Substitutions in a nanobody against a molybdopterin synthase sulfur carrier subunit

The target is the molybdopterin synthase sulfur carrier subunit from Actinomycetota: MAKALVRLPVGIAGPEGPARLECEGRTVGDALAACVAGQPRLRTRIFREDGSVWVGIFVNGHNIRQGGGLDTPLRDGDEIRLLPPIAGG

The starting nanobody, numbered sequentially along its chain, is: QVQLVETGGGLVQTGGSLRLSCKASGRTDSLRTAGWFRQAPGKERDFVAKILIKIGIKTYADSVKGRFTISRDNASNMVYLLMNNLKPEDTAVYYCAASESYADGLYEESDYNYWGQGTQVTVSS

Structure prediction before any mutation:
């Protein structure tokens, strides 16, 4: 288990939601699952009904789509940055 | 190693209900997606439903949406498929499947690493 800092823009967290959450997981997907468990309203803002993601996801500045996706491993202190969906998707 | 065992199949009349169960054993804490597939005689094994185990998001094939419900009890390592308003075209061998991955899609037989032996569901008219 790794403790990661998840950074949430207002478009995902909402105006009263947290800009940052500390979430644990072995992978990006696990950490986001932990975030959703603590903040259930985030589930539909991050995940589509089929389990894919709406949002761009970067770990330490690197887009996870160009690597292991939600299966990307985490280390303690990693930063996960979420970006709002791109137009057209 | 993960082993999956389905139970709950049987014969039921059109309009009836059944609940299928899938017990996972072995190294189950690495599982991230569970699903149900079905295979009618002479046909391919088709996607029915999946659940992201840790996230809780559920996805259904169009043909069963509104009638079937997938769920999971993480404490017992059980995955369920509640099938309501059954029709003769639902007759098939039903298979539980699991993956250690969140991977996109997971609608195809080849996307899953672990499979049960299947349980027969027969819906009479």
């Amino acid at each position: 288990m790794a403790k990661a800092l998840v950074r949430l823009p207002v478009g995902i967290a909402g105006p009263e939601g947290p800009a940052r959450l500390e979430c644990e997981g072995r992978t990006v997907g696990d950490a986001l699952a932990a975030c959703v468990a603590g903040q259930p309203r985030l589930r539909t803002r991050i995940f589509r009904e089929d389990g894919s993601v709406w949002v761009g996801i970067f770990v330490n500045g690197h887009n996870i789509r160009q690597g292991g996706g939600l299966d990307t491993p985490l280390r303690d202190g990693d930063e996960i940055r979420l970006l709002p969906p791109i137009a057209g998707g | 190693q993960v082993q999956l065992v389905e139970t709950g199949g049987g014969l039921v009349q059109t309009g009836g209900s059944l609940r299928l169960s899938c017990k996972a054993s072995g190294r189950t804490d690495s599982l991230r997606t569970a699903g149900w597939f079905r295979q009618a005689p002479g046909k391919e094994r088709d996607f029915v439903a999946k659940i992201l185990i840790k996230i809780g998001i559920k996805t259904y094939a169009d043909s069963v949406k509104g009638r079937f419900t997938i769920s999971r009890d993480n404490a017992s390592n059980m995955v369920y498929l509640l099938m309501n308003n059954l029709k003769p075209e639902d007759t098939a061998v039903y298979y539980c499947a699991a993956s250690e991955s969140y991977a996109d899609g997971l609608y195809e037989e080849s996307d899953y690493n672990y499979w049960g032996q299947g349980t027969q569901v027969t819906v009479s008219s």

All structures and binding effects described here are computed predictions, not measurements.

Round 1 tries L52F/T59E in the binder's CDR2, written L52→F/T59→E. L52 rests against target G51, while T59 only grazes target E49 and D50. In this variant, the predicted interaction with the target is weakened. No reliable pose emerges. Glutamate may be repelled by the two acidic target residues, though the paired substitutions cannot be separated here.

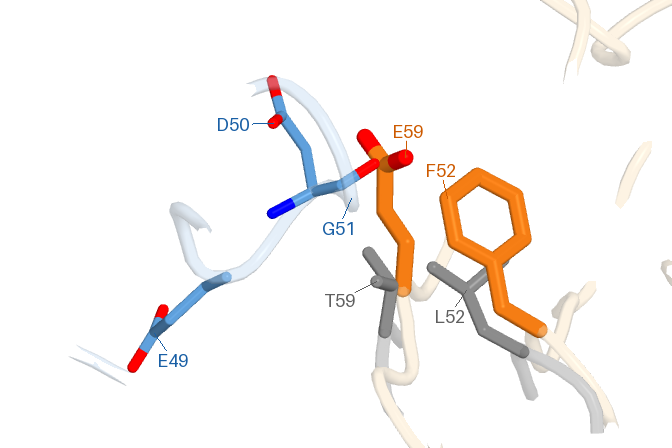
L52→F/T59→E near target E49, D50 and G51, with old side chains in gray, new ones in orange and target residues in blue. In every panel, a dashed line is a polar contact in that particular model; a bond that most other predictions lack is treated as absent in the text.

Round 2 makes G56→I/K58→T in CDR2 and D104→N in CDR3. The old residues lightly brush target R43, E49 and S52, respectively. Predicted affinity turns out higher, and this becomes the parent sequence. I56 and T58 remain marginal and N104 has no steady partner, so the contacts do not explain the gain.

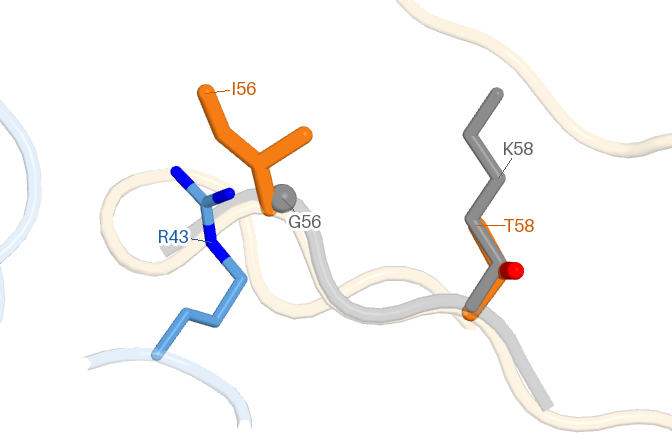
G56→I and K58→T, with target R43.

Round 3 tests L52→F alone, replacing the leucine that lies against target G51. The modelled association seems to hold, and the parent is kept. Phenylalanine reaches target D50 as well as G51, so there is apparently room for a ring but no reward. This points toward T59→E as the trouble in round 1.

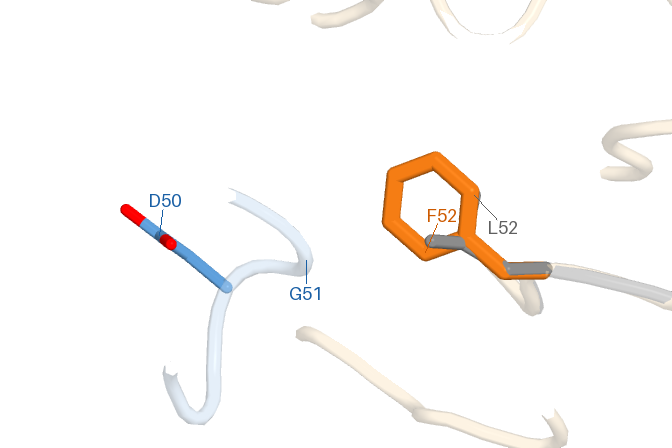
L52→F beside target D50 and G51.

Round 4 combines I57→Q/T59→Y/S101→K. Binder I57 packs against target R43, F47, E49 and G51. T59 now hydrogen-bonds to the backbone of target E49, and S101, in CDR3, to target D71. The way I see it, this is a large loss for predicted binding. The model finds no convincing pose. Polar glutamine may be a poor partner for target F47, but either of the other, bulkier replacements could also be responsible.

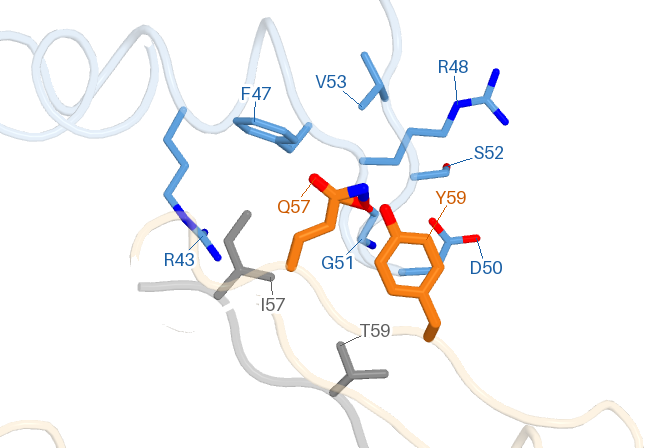
I57→Q and T59→Y near target R43, F47, D50 and G51.

Round 5 moves to CDR1 with D29→N/R32→H. Binder D29 skims target R26, and R32 forms a salt bridge with target D30, in a helix. Once these are made, the binder is expected to grip far more loosely than the parent does. Its placement becomes uncertain. Histidine is shorter than arginine and mostly uncharged, so a broken salt bridge is a plausible cause.

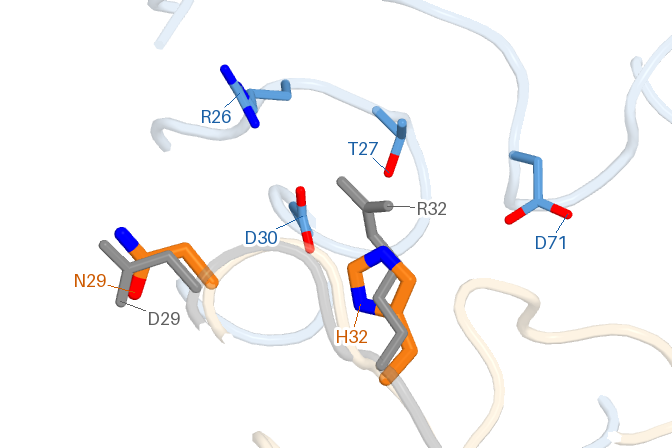
D29→N/R32→H near target R26, T27, D30 and D71.

Round 6 pairs I55→F/Y102→R. In CDR2, I55 packs against target A33 and F47, and its backbone hydrogen-bonds to target R43. In CDR3, Y102 lies on target G29 and L70 and hydrogen-bonds to D30 and, through its backbone, D71. In this variant, the computed interaction is greatly weakened. There is no dependable pose to inspect. Both side chains cover nonpolar surface, which a larger ring or a charged chain may fit badly.

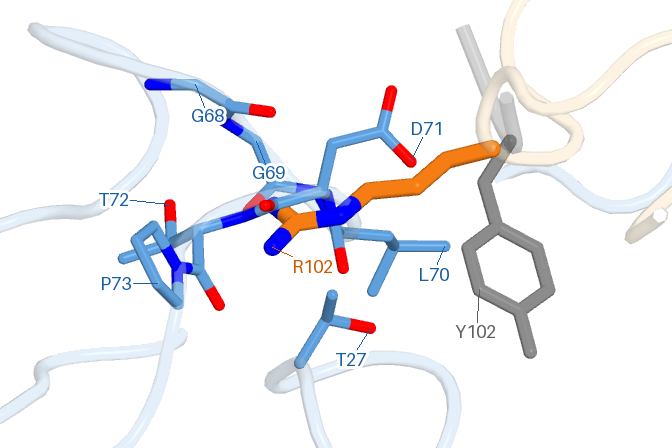
Y102→R laid onto the earlier design's pose, near target T27, L70 and D71.

Round 7 makes T59→V, replacing the threonine that hydrogen-bonds to the backbone of target E49. Affinity is predicted to be higher, and the substitution joins the parent. Valine packs against target D50, while binder I57 loses its contact with target E49. Valine is nearly threonine's shape, with a methyl in place of the hydroxyl, so compact nonpolar packing apparently serves better here than that hydrogen bond.

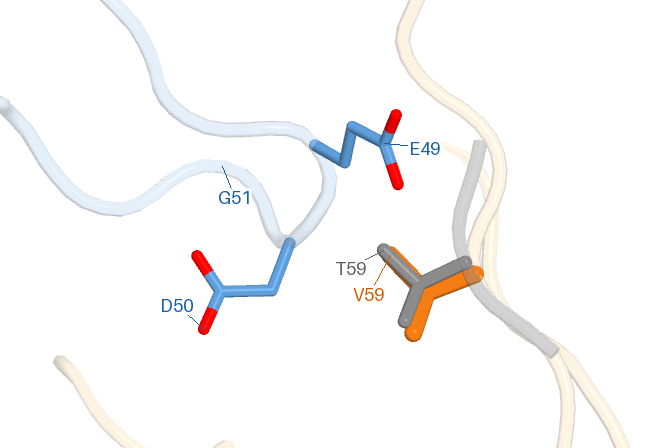
T59→V beside target E49, D50 and G51.

Round 8 tries T33→I/S101→H. Binder T33, in CDR1, has no steady target partner, and S101 hydrogen-bonds to target D71. The modelled association seems to improve, and both are carried forward. H101 packs against target D71, and packing on target D30 passes from binder Y102 to K54. The histidine ring may cover more surface than serine, although I33, still out of contact, could help indirectly.

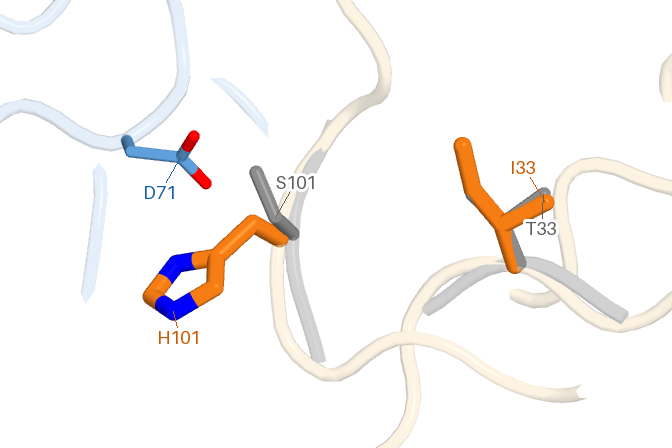
T33→I/S101→H, with target D71.

Round 9 makes L52→F/I53→V/V59→T in CDR2. L52 sits against target G51 and V59 against target D50, while I53 makes no lasting contact. I read the prediction as a loss for binding, so the parent stays. F52 again spans target D50 and G51, T59 recovers its hydrogen bond, and binder I57 trades target G51 for E49. Since L52→F was neutral earlier, undoing round 7 is the likeliest cause, though I53→V may contribute.

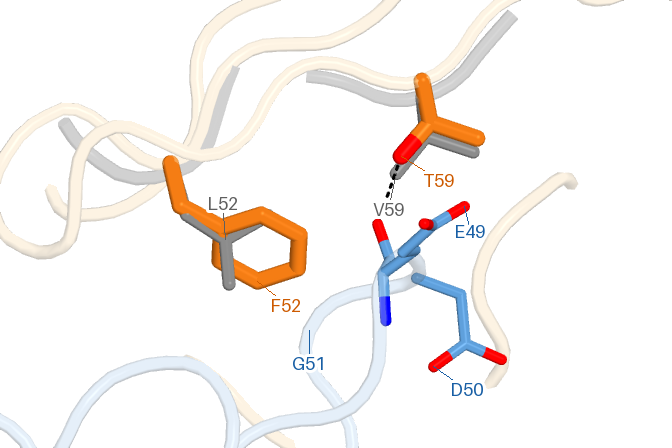
L52→F and V59→T beside target E49, D50 and G51.

Round 10 combines R32→G/Y102→R. Binder R32 pairs with target D30, while Y102 covers target G29, L70 and D71 and hydrogen-bonds to D30 and D71. With these made, the binder is predicted to hold on far more loosely than the parent. No trustworthy pose results. Two partners of target D30 are replaced together, and an arginine at 102 apparently cannot stand in for them.

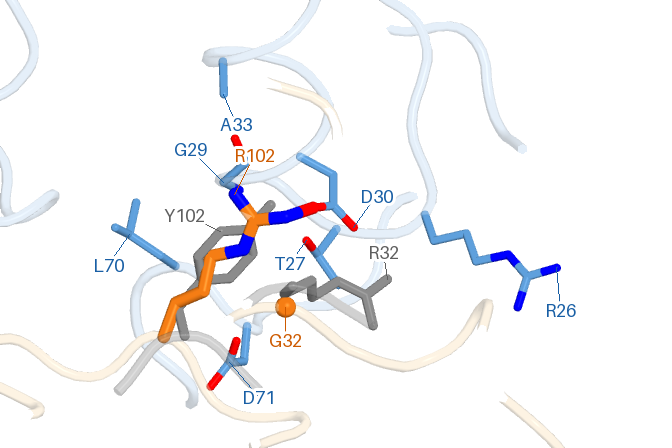
R32→G/Y102→R near target G29, D30, L70 and D71.

Round 11 makes A103→S/L106→G in CDR3. A103 has no steady contact, and L106 packs against target D50. In this variant, the predicted interaction is strengthened, giving a new parent. S103 hydrogen-bonds to target D71 through its backbone, and G106 leaves the interface. Because the new bond uses the main chain, either substitution may have helped the loop settle into position.

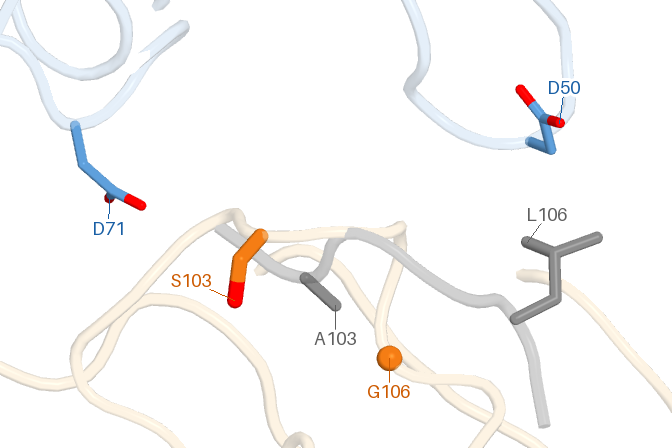
A103→S/L106→G, with target D50 and D71.

Round 12 tries R32→Y/H101→S, replacing the binder's salt-bridge partner for target D30 and the ring against target D71. Computed affinity turns out much lower. Y32 finds no steady partner, S101 regains its hydrogen bond, and binder Y102 stops packing on target D71. Serine at 101 served in earlier parents, so the missing salt bridge probably accounts for more of the drop.

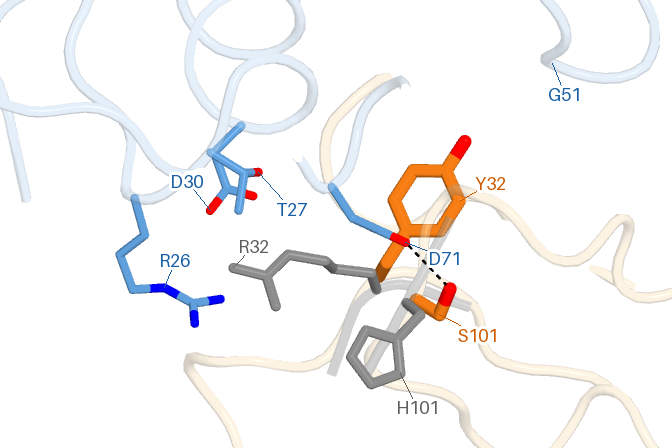
R32→Y/H101→S near target R26, D30 and D71.

Round 13 pairs L52→N/Y107→W. Binder L52 lies on target G51, and Y107, in CDR3, just reaches target D50. The modelled association seems to deteriorate. N52 loses steady contact, W107 remains peripheral, and binder I55 exchanges its backbone hydrogen bond to target R43 for packing. With leucine and phenylalanine both tolerated, position 52 probably needs a nonpolar side chain, though tryptophan may share the blame.

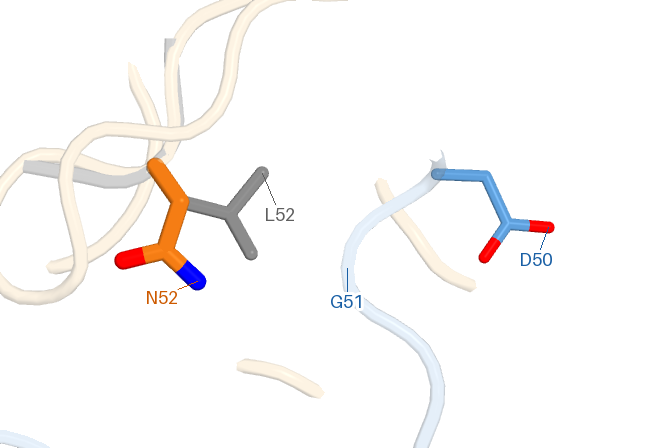
L52→N beside target D50 and G51.

Round 14 makes T58→S/Y107→E, at binder residues that only graze target E49 and D50, respectively. To my eye, this is a non-event for predicted binding, and the parent is retained. S58 stays marginal and E107 has no steady contact. Both positions seem too peripheral for these changes to matter.

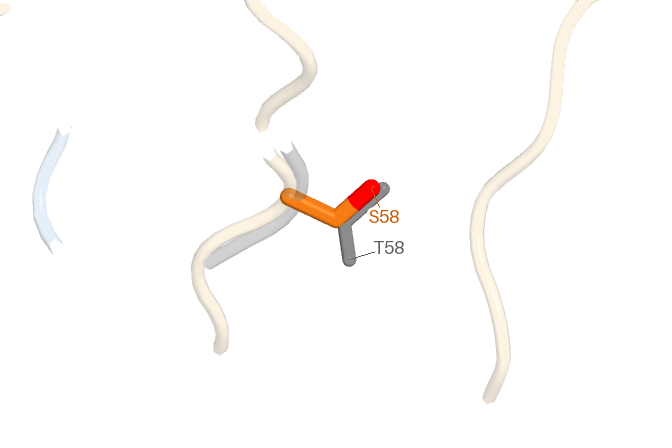
T58→S, with no target residue close enough to be drawn.

Round 15 combines R32→F/I57→L/Y102→F. Binder R32 bridges to target D30, I57 packs against target F47 and G51, and Y102 spans target G29, D30, L70 and D71. Once these are made, the expected grip is far looser than the parent's. The pose cannot be modelled with confidence. The phenylalanines remove both the charge and the hydroxyl facing target D30, which may strand that acid; leucine's effect cannot be separated.

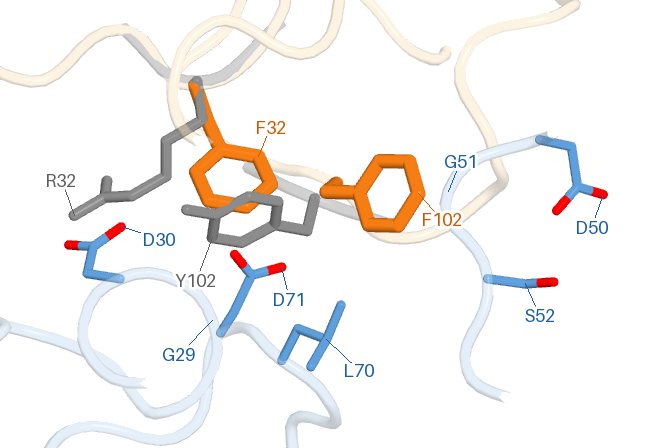
R32→F and Y102→F laid onto the earlier design's pose, near target G29, D30, L70 and D71.

Round 16 tests T58→S alone, where the binder's threonine skims target E49. In this variant, the predicted interaction is preserved, and the parent is unchanged. Serine makes the same faint contact, suggesting that threonine's methyl group contributes little.

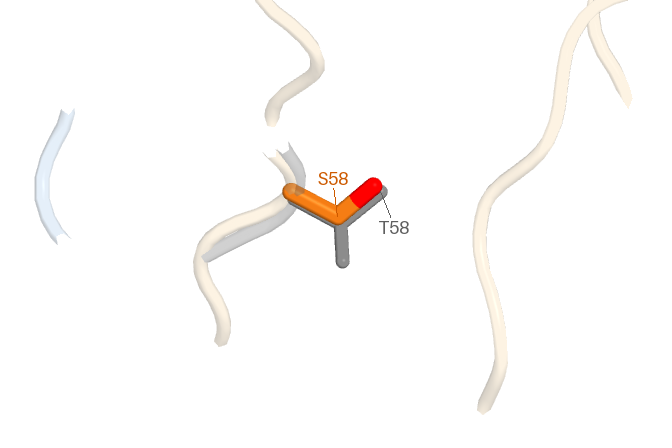
T58→S, with no target residue within drawing range.

Round 17 tests R32→H alone, at the binder's salt bridge with target D30. Predicted affinity turns out much lower. Histidine only brushes target D30 and D71, probably lacking the reach and charge to replace arginine. This substitution is damaging by itself, and it could account for round 5.

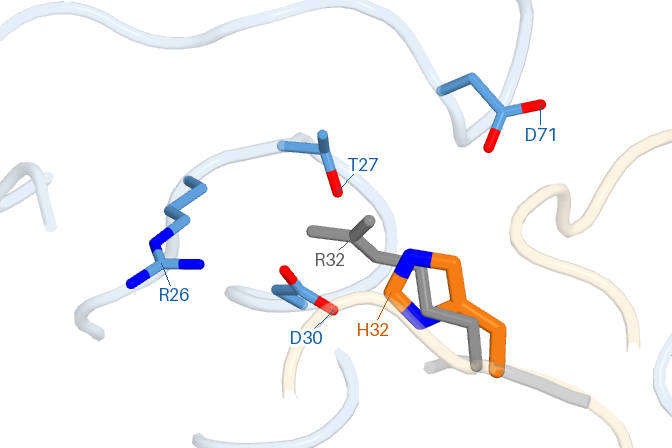
R32→H near target R26, T27, D30 and D71.

The best design is the parent from round 11, carrying T33→I/G56→I/K58→T/T59→V/S101→H/A103→S/D104→N/L106→G. It has a confidently modelled interface and is predicted to bind far better than the start. Its sequence is: QVQLVETGGGLVQTGGSLRLSCKASGRTDSLRIAGWFRQAPGKERDFVAKILIKIIITVYADSVKGRFTISRDNASNMVYLLMNNLKPEDTAVYYCAASEHYSNGGYEESDYNYWGQGTQVTVSS

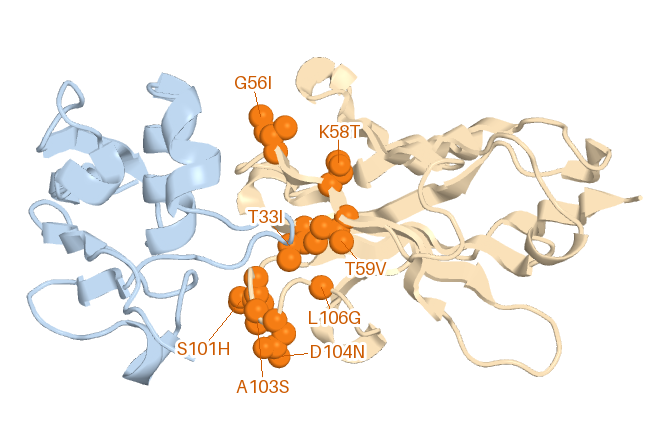
The final complex, with the target in pale blue, the binder in pale orange and side chains that differ from the start as orange spheres.

The predictions favor a binder that surrounds target D30 with salt bridges from R32 and K54 and hydrogen bonds from Y102, whose ring also covers target G29, L70 and D71. Arginine at 32 has the firmest support, since every variant lacking it fares far worse. Variants lacking Y102 do too, although it is never changed alone, and K54 is untested.

Along CDR2, the predictions favor nonpolar side chains: leucine or phenylalanine at 52 against target G51, isoleucines at 55 and 57 around target F47, and valine at 59 against target D50. Near target D71, they favor H101 and the backbone hydrogen bond from S103, each gained alongside another substitution. Binder positions 58 and 107 appear to allow some variation. The changes to avoid are those that strip target D30 of its partners and, less certainly, those that put a polar residue at 52 or 57 or an acidic or bulky one at 59.